A tyrosine near the C-terminus of Daphnia dual specificity protein phosphatase 23 stands at the centre of this binding site, where all three CDR loops of the starting nanobody meet it. The structures and effects described here come from a computational model, so they are plausible predictions that no experiment has verified.

Target sequence: MDSSTPRNFSWLEDGKIAALAFPEKREDLEFLANQGIRYLVTLTKELKPRVEEVPALIGINICVDDYCTFTLEQVQQFISICEKALEKKEGIAVHCRAGIGRTGTLLACYLVRFKQLKPEEAILHVRTARPHSIETVEQEKTVADYFKFLYLEQAC

Starting nanobody: QWQLVESGGGLVQAGGSLRLSCTASGFTVSENPTGWYRQTAGNEREWVAWILNPGFTFYADSVKGRFTISRDNAKNTVYLQMNSLKPEDTAVYYCAALDLGFGHRNRKRYWGQGTPVTVSS

The two are predicted to dock like this:
């Protein structure tokens, strides 16, 4: 039962967005496709899953180093993918190596955008659903900066 | 097309209260962030308050505890209750709404025409 499910896989929102650790096997990628996931967002620089082996998946890279966080442009790229997927009623999966630090950061940004949560509430939600998510102060700051950009920045 | 119409501005004594209204058309205030900015002469517009989809509210530090944003979804209207007004609150108050449909770019803000508020000392 657990051997057929990719490591650290869970839905943040059923049928919409999921997260996982690095999908090491073709069976992991096939599982994602069978769950209705269309977009696989890869956050690792050094390792890439062979998404081309599963034609039902579209692979997208938003790569950052360990201990680094995302630029605003990278967060916006991720959110744009989510907007497209939600419009088409297609699922998204996002992963890094363990599926908690970098992955959790973008999941919190998703909640800021689509559930309009304040940064601290979005972070708490992700950490409750996926323990140990969002590992650094810089990653937390990214969520706060995205909220500020989205809701608080003035028009010129 | 999205439109925002403010009302309720005017003259008030320091320590007094005023309630601004913003009626929206072309979108729903329950699904789109709606809120208030203000502008003093010679300065950029300053954010005051937002009310978001789940009903969460948040405020600029300068108005916390004195101003309350609320909405009436049936009337598609957002309110700003301004209490304990100070001369520093004198500004033109603008209703604003945020269309998040332009995700890659800066999201689009829509503005009302503004309603002047003067707080006399």

Residues are numbered sequentially along each chain, not by an antibody scheme, which makes that tyrosine the target's Tyr151. Each mutant is built on and compared with the incumbent, the best design so far.

Leu98→Ile changes a CDR3 residue that rests against target Tyr151. On this prediction, the mutation would make binding weaker. The model cannot place the mutant reliably, so its contacts are unknown. The two side chains are isomers, which suggests that shape matters here as well as hydrophobicity. Leu98 stays.

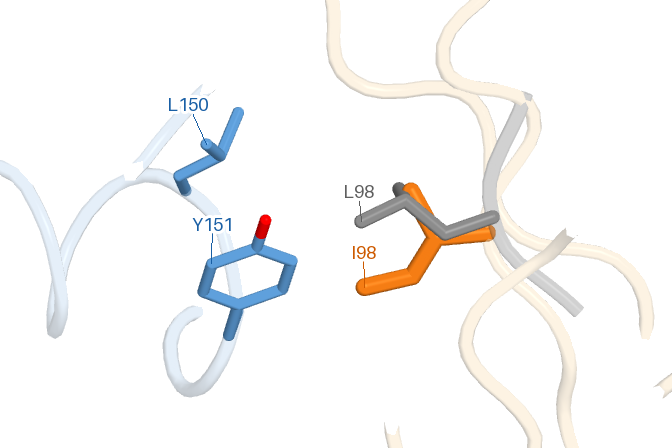
Leu98→Ile beside target Leu150 and Tyr151, with the old side chain in gray, the new one in orange and the target's residues in blue. Each close-up shows one of several predicted models, with close polar atoms joined by dashes; the text follows the consensus of the predictions, so the two can differ.

Leu52→Thr alters a CDR2 residue lying against target Gln116 and Tyr151. Compared with the incumbent, it produces equivalent predicted binding. Threonine keeps Tyr151 and lets go of Gln116, while binder Phe102 picks up target Leu86. The loss and gain may offset each other, and the starting design remains the incumbent.

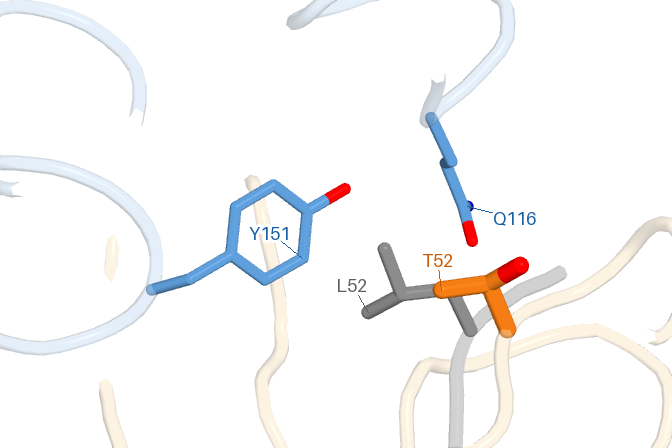
Leu52→Thr with target Gln116 and Tyr151.

Leu100→Asp falls in CDR3, where the leucine touches target Leu150 and its backbone hydrogen-bonds to target Arg113. With this mutation, modelled binding weakens, and no dependable pose emerges. An acid could in principle pair with the arginine, but losing the nonpolar contact and stripping water from a carboxylate probably cost more.

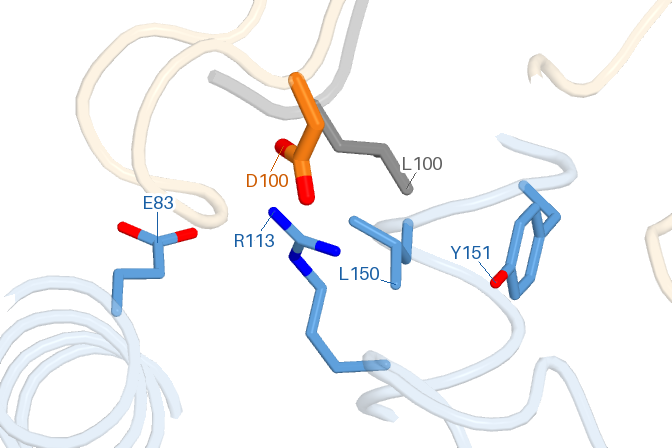
Leu100→Asp, laid onto the earlier design's pose, with target Glu83, Arg113, Leu150 and Tyr151.

Leu100→His puts an imidazole in place of the same leucine, next to target Arg113 and Leu150. This variant is predicted to be a weaker binder than the incumbent, and its placement is uncertain. A mostly neutral polar ring fails as the acid does, so the position seems to prefer a hydrophobic side chain. Leu100 is kept.

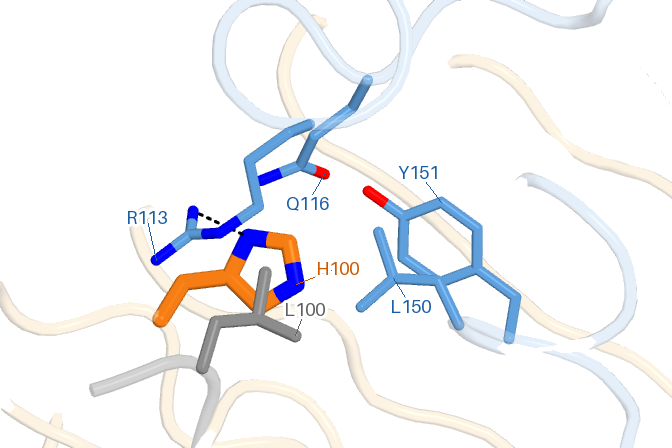
Leu100→His with target Arg113, Gln116, Leu150 and Tyr151.

Leu52→Tyr brings an aromatic ring to the CDR2 position that contacts target Gln116 and Tyr151. According to the model, this would make binding weaker. There is no trustworthy pose to inspect, but since the smaller threonine is tolerated, the ring may be too large for the space. The leucine stays.

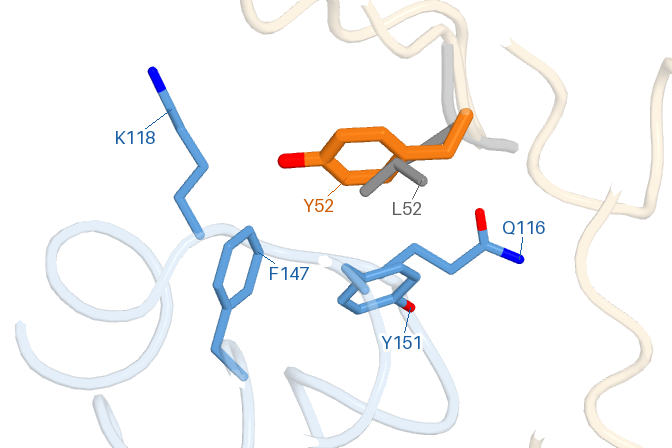
Leu52→Tyr among target Gln116, Lys118, Phe147 and Tyr151.

Phe58→Tyr adds a hydroxyl to a CDR2 ring that sits against target Lys118, Phe147 and Leu152. Relative to the incumbent, it produces tighter computed binding and is carried forward. Tyrosine touches the same residues, so the contacts do not explain the gain. A polar tip may suit a patch where hydrophobic side chains border a lysine.

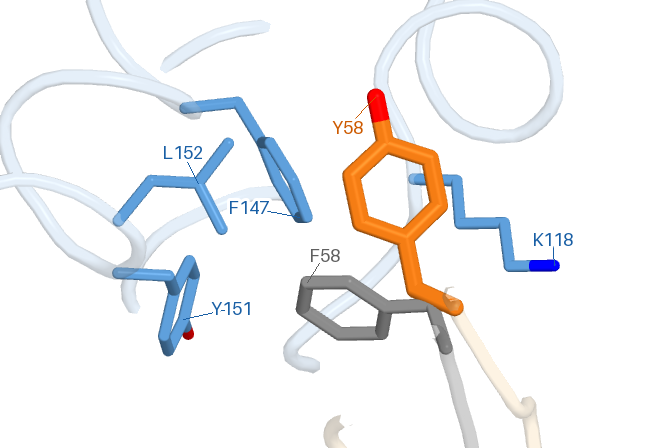
Phe58→Tyr with target Lys118, Phe147, Tyr151 and Leu152.

Asn53→Pro replaces a CDR2 residue that leans on target Gln116 and hydrogen-bonds to it through the backbone. With proline, predicted binding improves, and this mutant becomes the incumbent. The Gln116 packing survives without the hydrogen bond. In CDR3, His104 gains hydrogen bonds to target Ser80 and the backbone of target Gln76, and packs against target Ile79. Meanwhile binder Leu100 leaves target Tyr151, and binder Gly101 loses a backbone bond to target Arg113. The benefit could come from a stiffer CDR2 or from this reseating of CDR3.

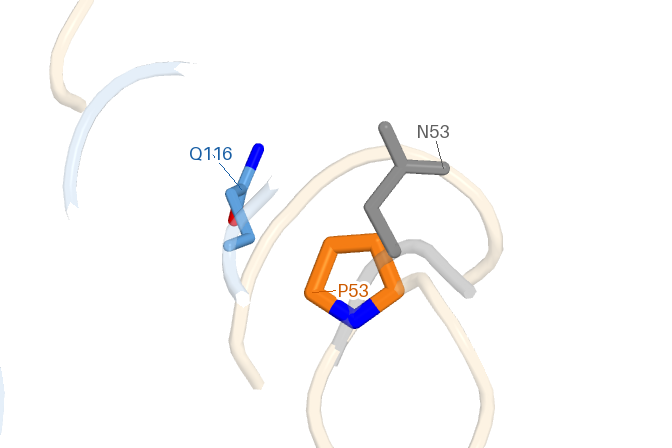
Asn53→Pro beside target Gln116.

His104→Ala + Arg109→Leu changes two CDR3 residues. The histidine nestles among target Gln76, Ile79, Ser80, Glu83 and Tyr146, hydrogen-bonding to all but the isoleucine, and the arginine bonds to the target backbone at Tyr151 and Glu153. This variant is expected to be a far weaker binder than the incumbent and is set aside. The model finds no settled arrangement for it. Neither new side chain can form hydrogen bonds, a likely cause, though the loss cannot be divided between them.

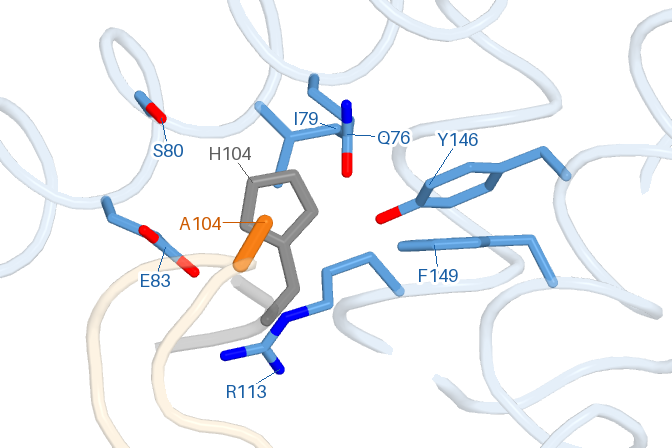
His104→Ala with nearby target residues, including Gln76, Ile79, Ser80, Glu83 and Tyr146.

Trp50→Lys swaps out a CDR2 indole that donates a hydrogen bond to the backbone of target Tyr151. On this prediction, the swap would make binding much weaker, and the bound geometry is left unresolved. Lysine is also a donor, but a flexible, charged chain probably cannot stand in for a broad ring that holds its donor in place. Trp50 remains.

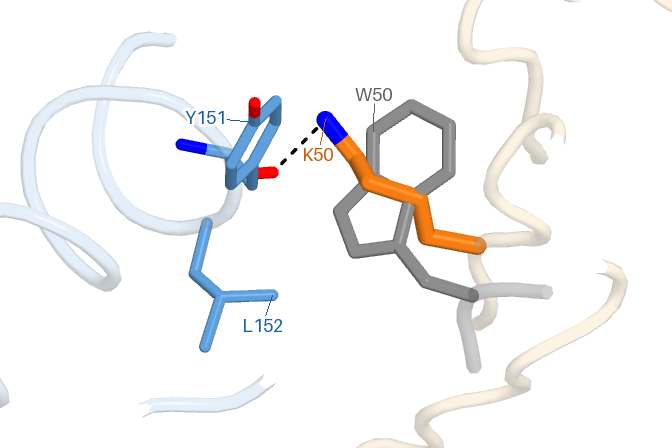
Trp50→Lys with target Tyr151 and Leu152.

Leu52→Ile moves the branch point of a side chain that, in the current incumbent, touches target Phe147 and Tyr151. Against that incumbent, it produces far looser modelled binding, with no reliable pose. Branching near the backbone cannot be the whole reason, because threonine shares it and is tolerated in the starting design. Isoleucine's extra bulk, or the proline now next door, may make the branch harder to accommodate.

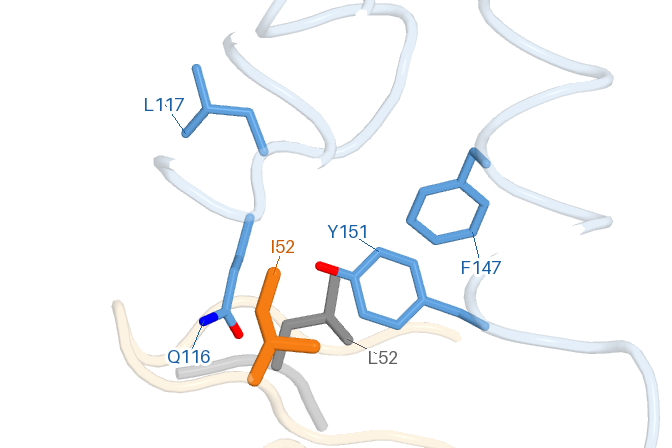
Leu52→Ile with target Gln116, Leu117, Phe147 and Tyr151.

Tyr58→Asp + Gly103→Lys introduces a charge into both CDR2 and CDR3. The tyrosine lies against target Lys118 and Phe147, while the glycine only grazes target Glu83 and Arg113. With the pair, predicted binding weakens sharply, and neither is kept. Asp58 hardly reaches Lys118, and Lys103 rests on Glu83 without a salt bridge. Binder His104 loses its bonds to target Gln76 and Ser80 and its packing against Glu83. The missing ring, the disturbed histidine or both could be responsible.

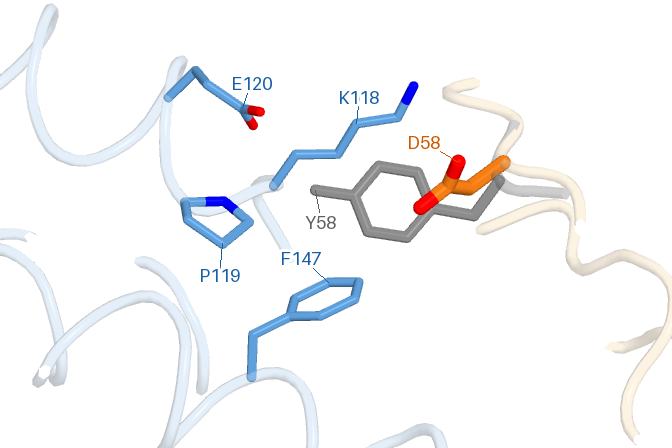
Tyr58→Asp with target Lys118, Pro119, Glu120 and Phe147.

Pro53→Ser + Arg105→Leu again spans CDR2 and CDR3. The proline touches target Gln116; the arginine forms a salt bridge with target Glu73 and both packs against and hydrogen-bonds to target Gln76. This variant is computed to be a stronger binder than the incumbent and takes its place. Ser53 keeps the Gln116 packing and restores the backbone hydrogen bond, while Leu105 retains only the packing against Gln76. The salt bridge appears dispensable in this combination, but either mutation could supply the gain.

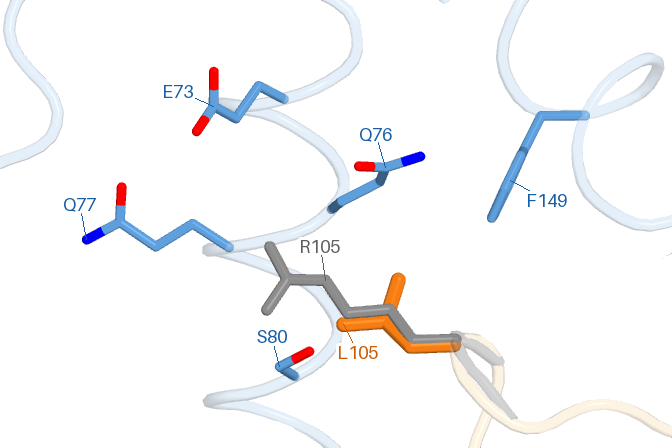
Arg105→Leu with target Glu73, Gln76, Gln77, Ser80 and Phe149.

Leu105→Pro replaces the newly installed leucine, which leans on target Gln76. In the model, this would make binding much weaker, so the leucine stays. Proline makes no lasting contact with the target, and the adjacent His104 loses its hydrogen bonds to target Gln76, Ser80 and Glu83, although binder Phe102 gains target Glu87. Proline's restricted backbone probably bends the loop out of a shape that both arginine and leucine allow.

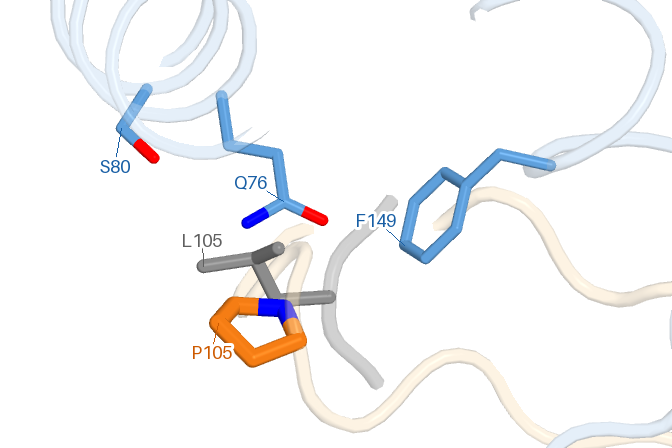
Leu105→Pro with target Gln76, Ser80 and Phe149.

His104→Gly removes the CDR3 side chain lodged among target Gln76, Ile79, Ser80, Glu83 and Tyr146. With glycine, computed binding weakens greatly. The new residue merely brushes Glu83. Other binder residues find contacts, Leu100 with target Tyr151, Gly101 with target Arg113 and Phe102 with target Glu83, but these do not compensate. This single mutation supports His104 as an anchor, though glycine's flexibility may add to the loss.

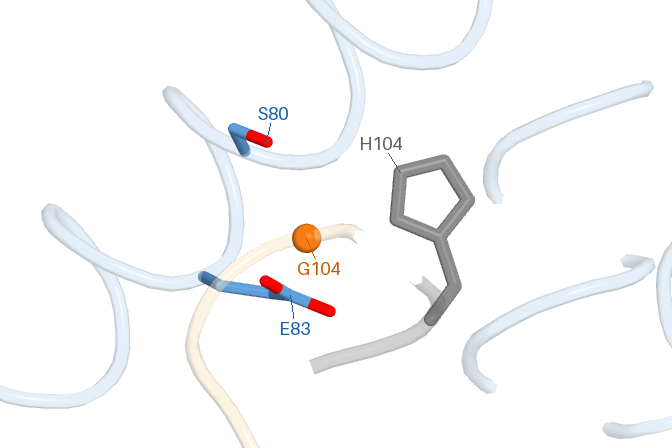
His104→Gly with target Ser80 and Glu83, the old binder laid onto the new pose.

Pro54→Leu + Phe56→Arg changes CDR2, where the proline touches target Gln116 and the phenylalanine covers target Leu117, Lys118 and Glu121. The variant is predicted to be a much weaker binder than the incumbent and is dropped. Locally it gains contacts: Arg56 forms a salt bridge with Glu121, Leu54 packs against target Lys115 and Gln116, and both binder Ser53 and the Leu54 backbone make new hydrogen bonds to Gln116. However, the aromatic packing is gone, and binder His104 loses target Ile79 and its bonds to target Ser80 and Glu83. The new polar contacts seem not to repay those losses, and neither mutation can be blamed alone.

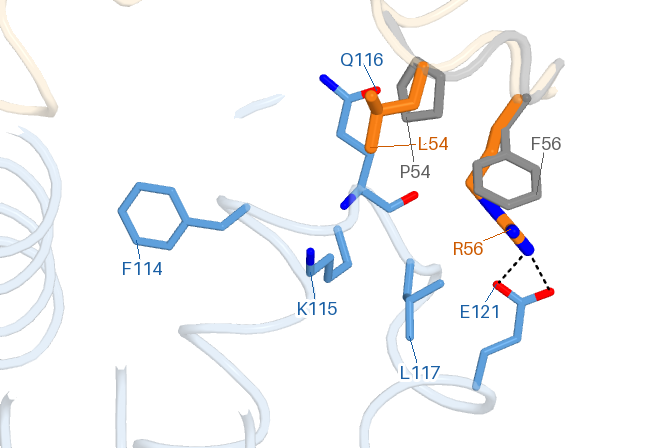
Pro54→Leu + Phe56→Arg with target Phe114, Lys115, Gln116, Leu117 and Glu121, the old binder laid onto the new pose.

Tyr58→Trp enlarges the CDR2 ring that meets target Lys118, Phe147 and Leu152. Compared with the incumbent, it produces about equivalent predicted binding, so tyrosine is retained. Tryptophan holds Phe147 and Leu152 but gives up Lys118. The patch apparently has room for different aromatic rings, with no reward for extra size.

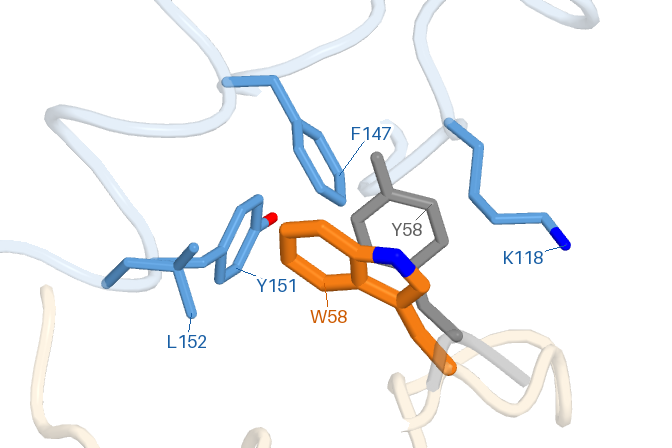
Tyr58→Trp with target Lys118, Phe147, Tyr151 and Leu152.

Leu52→His returns to the CDR2 leucine, now in contact with target Gln116, Phe147 and Tyr151. On this prediction, histidine would make binding weaker, and it is not adopted. It keeps both aromatic neighbours and adds a hydrogen bond to the Gln116 backbone, so contacts alone do not account for the result. As with tyrosine, a polar ring may fit poorly or be costly to bury.

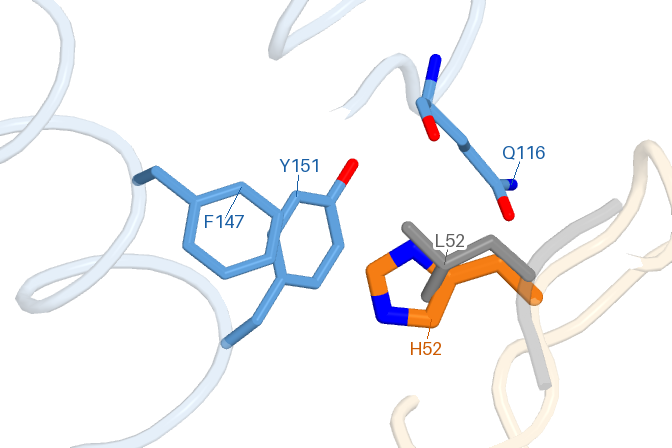
Leu52→His with target Gln116, Phe147 and Tyr151.

Leu100→Asp comes up again, in an incumbent whose leucine lies against target Arg113 and Leu150. Here the mutation produces far looser modelled binding, and the complex cannot be placed with confidence. Aspartate is disfavored in both backgrounds, which strengthens the inference that this position needs nonpolar packing despite the nearby positive charge.

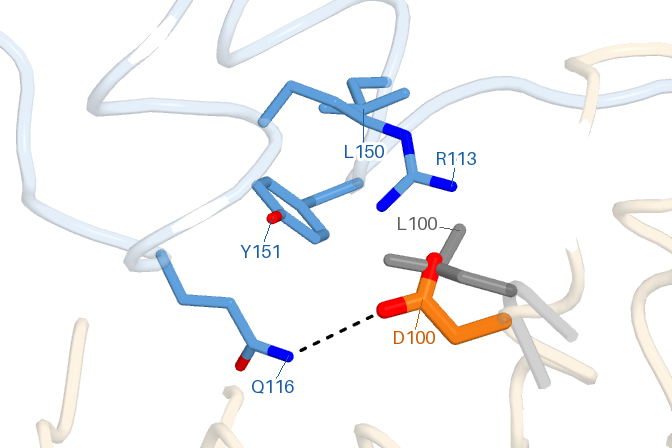
Leu100→Asp with target Arg113, Gln116, Leu150 and Tyr151.

The best design overall differs from the start by Asn53→Ser + Phe58→Tyr + Arg105→Leu. It is predicted to bind far more strongly than the starting nanobody, and its interface is modelled with confidence.

Final nanobody: QWQLVESGGGLVQAGGSLRLSCTASGFTVSENPTGWYRQTAGNEREWVAWILSPGFTYYADSVKGRFTISRDNAKNTVYLQMNSLKPEDTAVYYCAALDLGFGHLNRKRYWGQGTPVTVSS

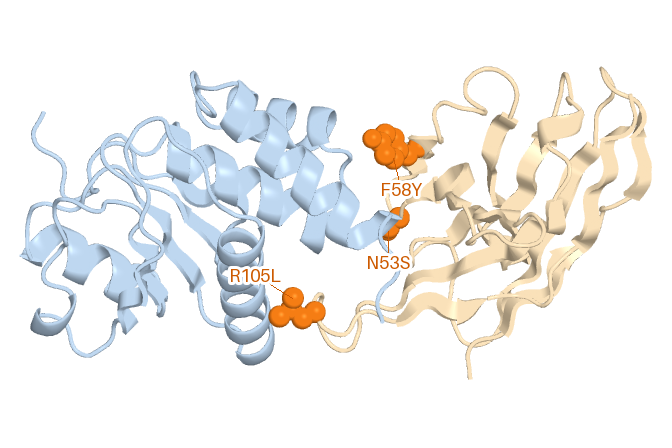
The whole final complex, with the target in pale blue, the binder in pale orange and the side chains that differ from the start as orange spheres.

The predictions favor a binder that surrounds target Tyr151 and its neighbours Phe147, Leu150 and Leu152 with well-fitted hydrophobic side chains. That means leucine at binder positions 52, 98 and 100, with threonine tolerated at 52 in the starting design, and an aromatic ring at 58, where tyrosine beats phenylalanine and tryptophan roughly matches tyrosine. Binder Trp50, Arg107 and Arg109 supply hydrogen bonds to the target backbone between Phe149 and Glu153, although only Trp50 is tested alone.

Beside that core, the model favors keeping binder His104 seated among target Gln76, Ile79, Ser80, Glu83 and Tyr146. Binder Ser53 and Leu105 do well together, against target Gln116 and Gln76 respectively, and binder Pro54 and Phe56 are best retained, on the evidence of their joint replacement.

The predictions argue against isoleucine at binder positions 52 or 98, polar rings at 52 or 100, a charge in place of Trp50 or Leu100, glycine at 104 and proline at 105. They also discourage giving up close packing for a nearby charge pair, or adding contacts that come with a loosened His104.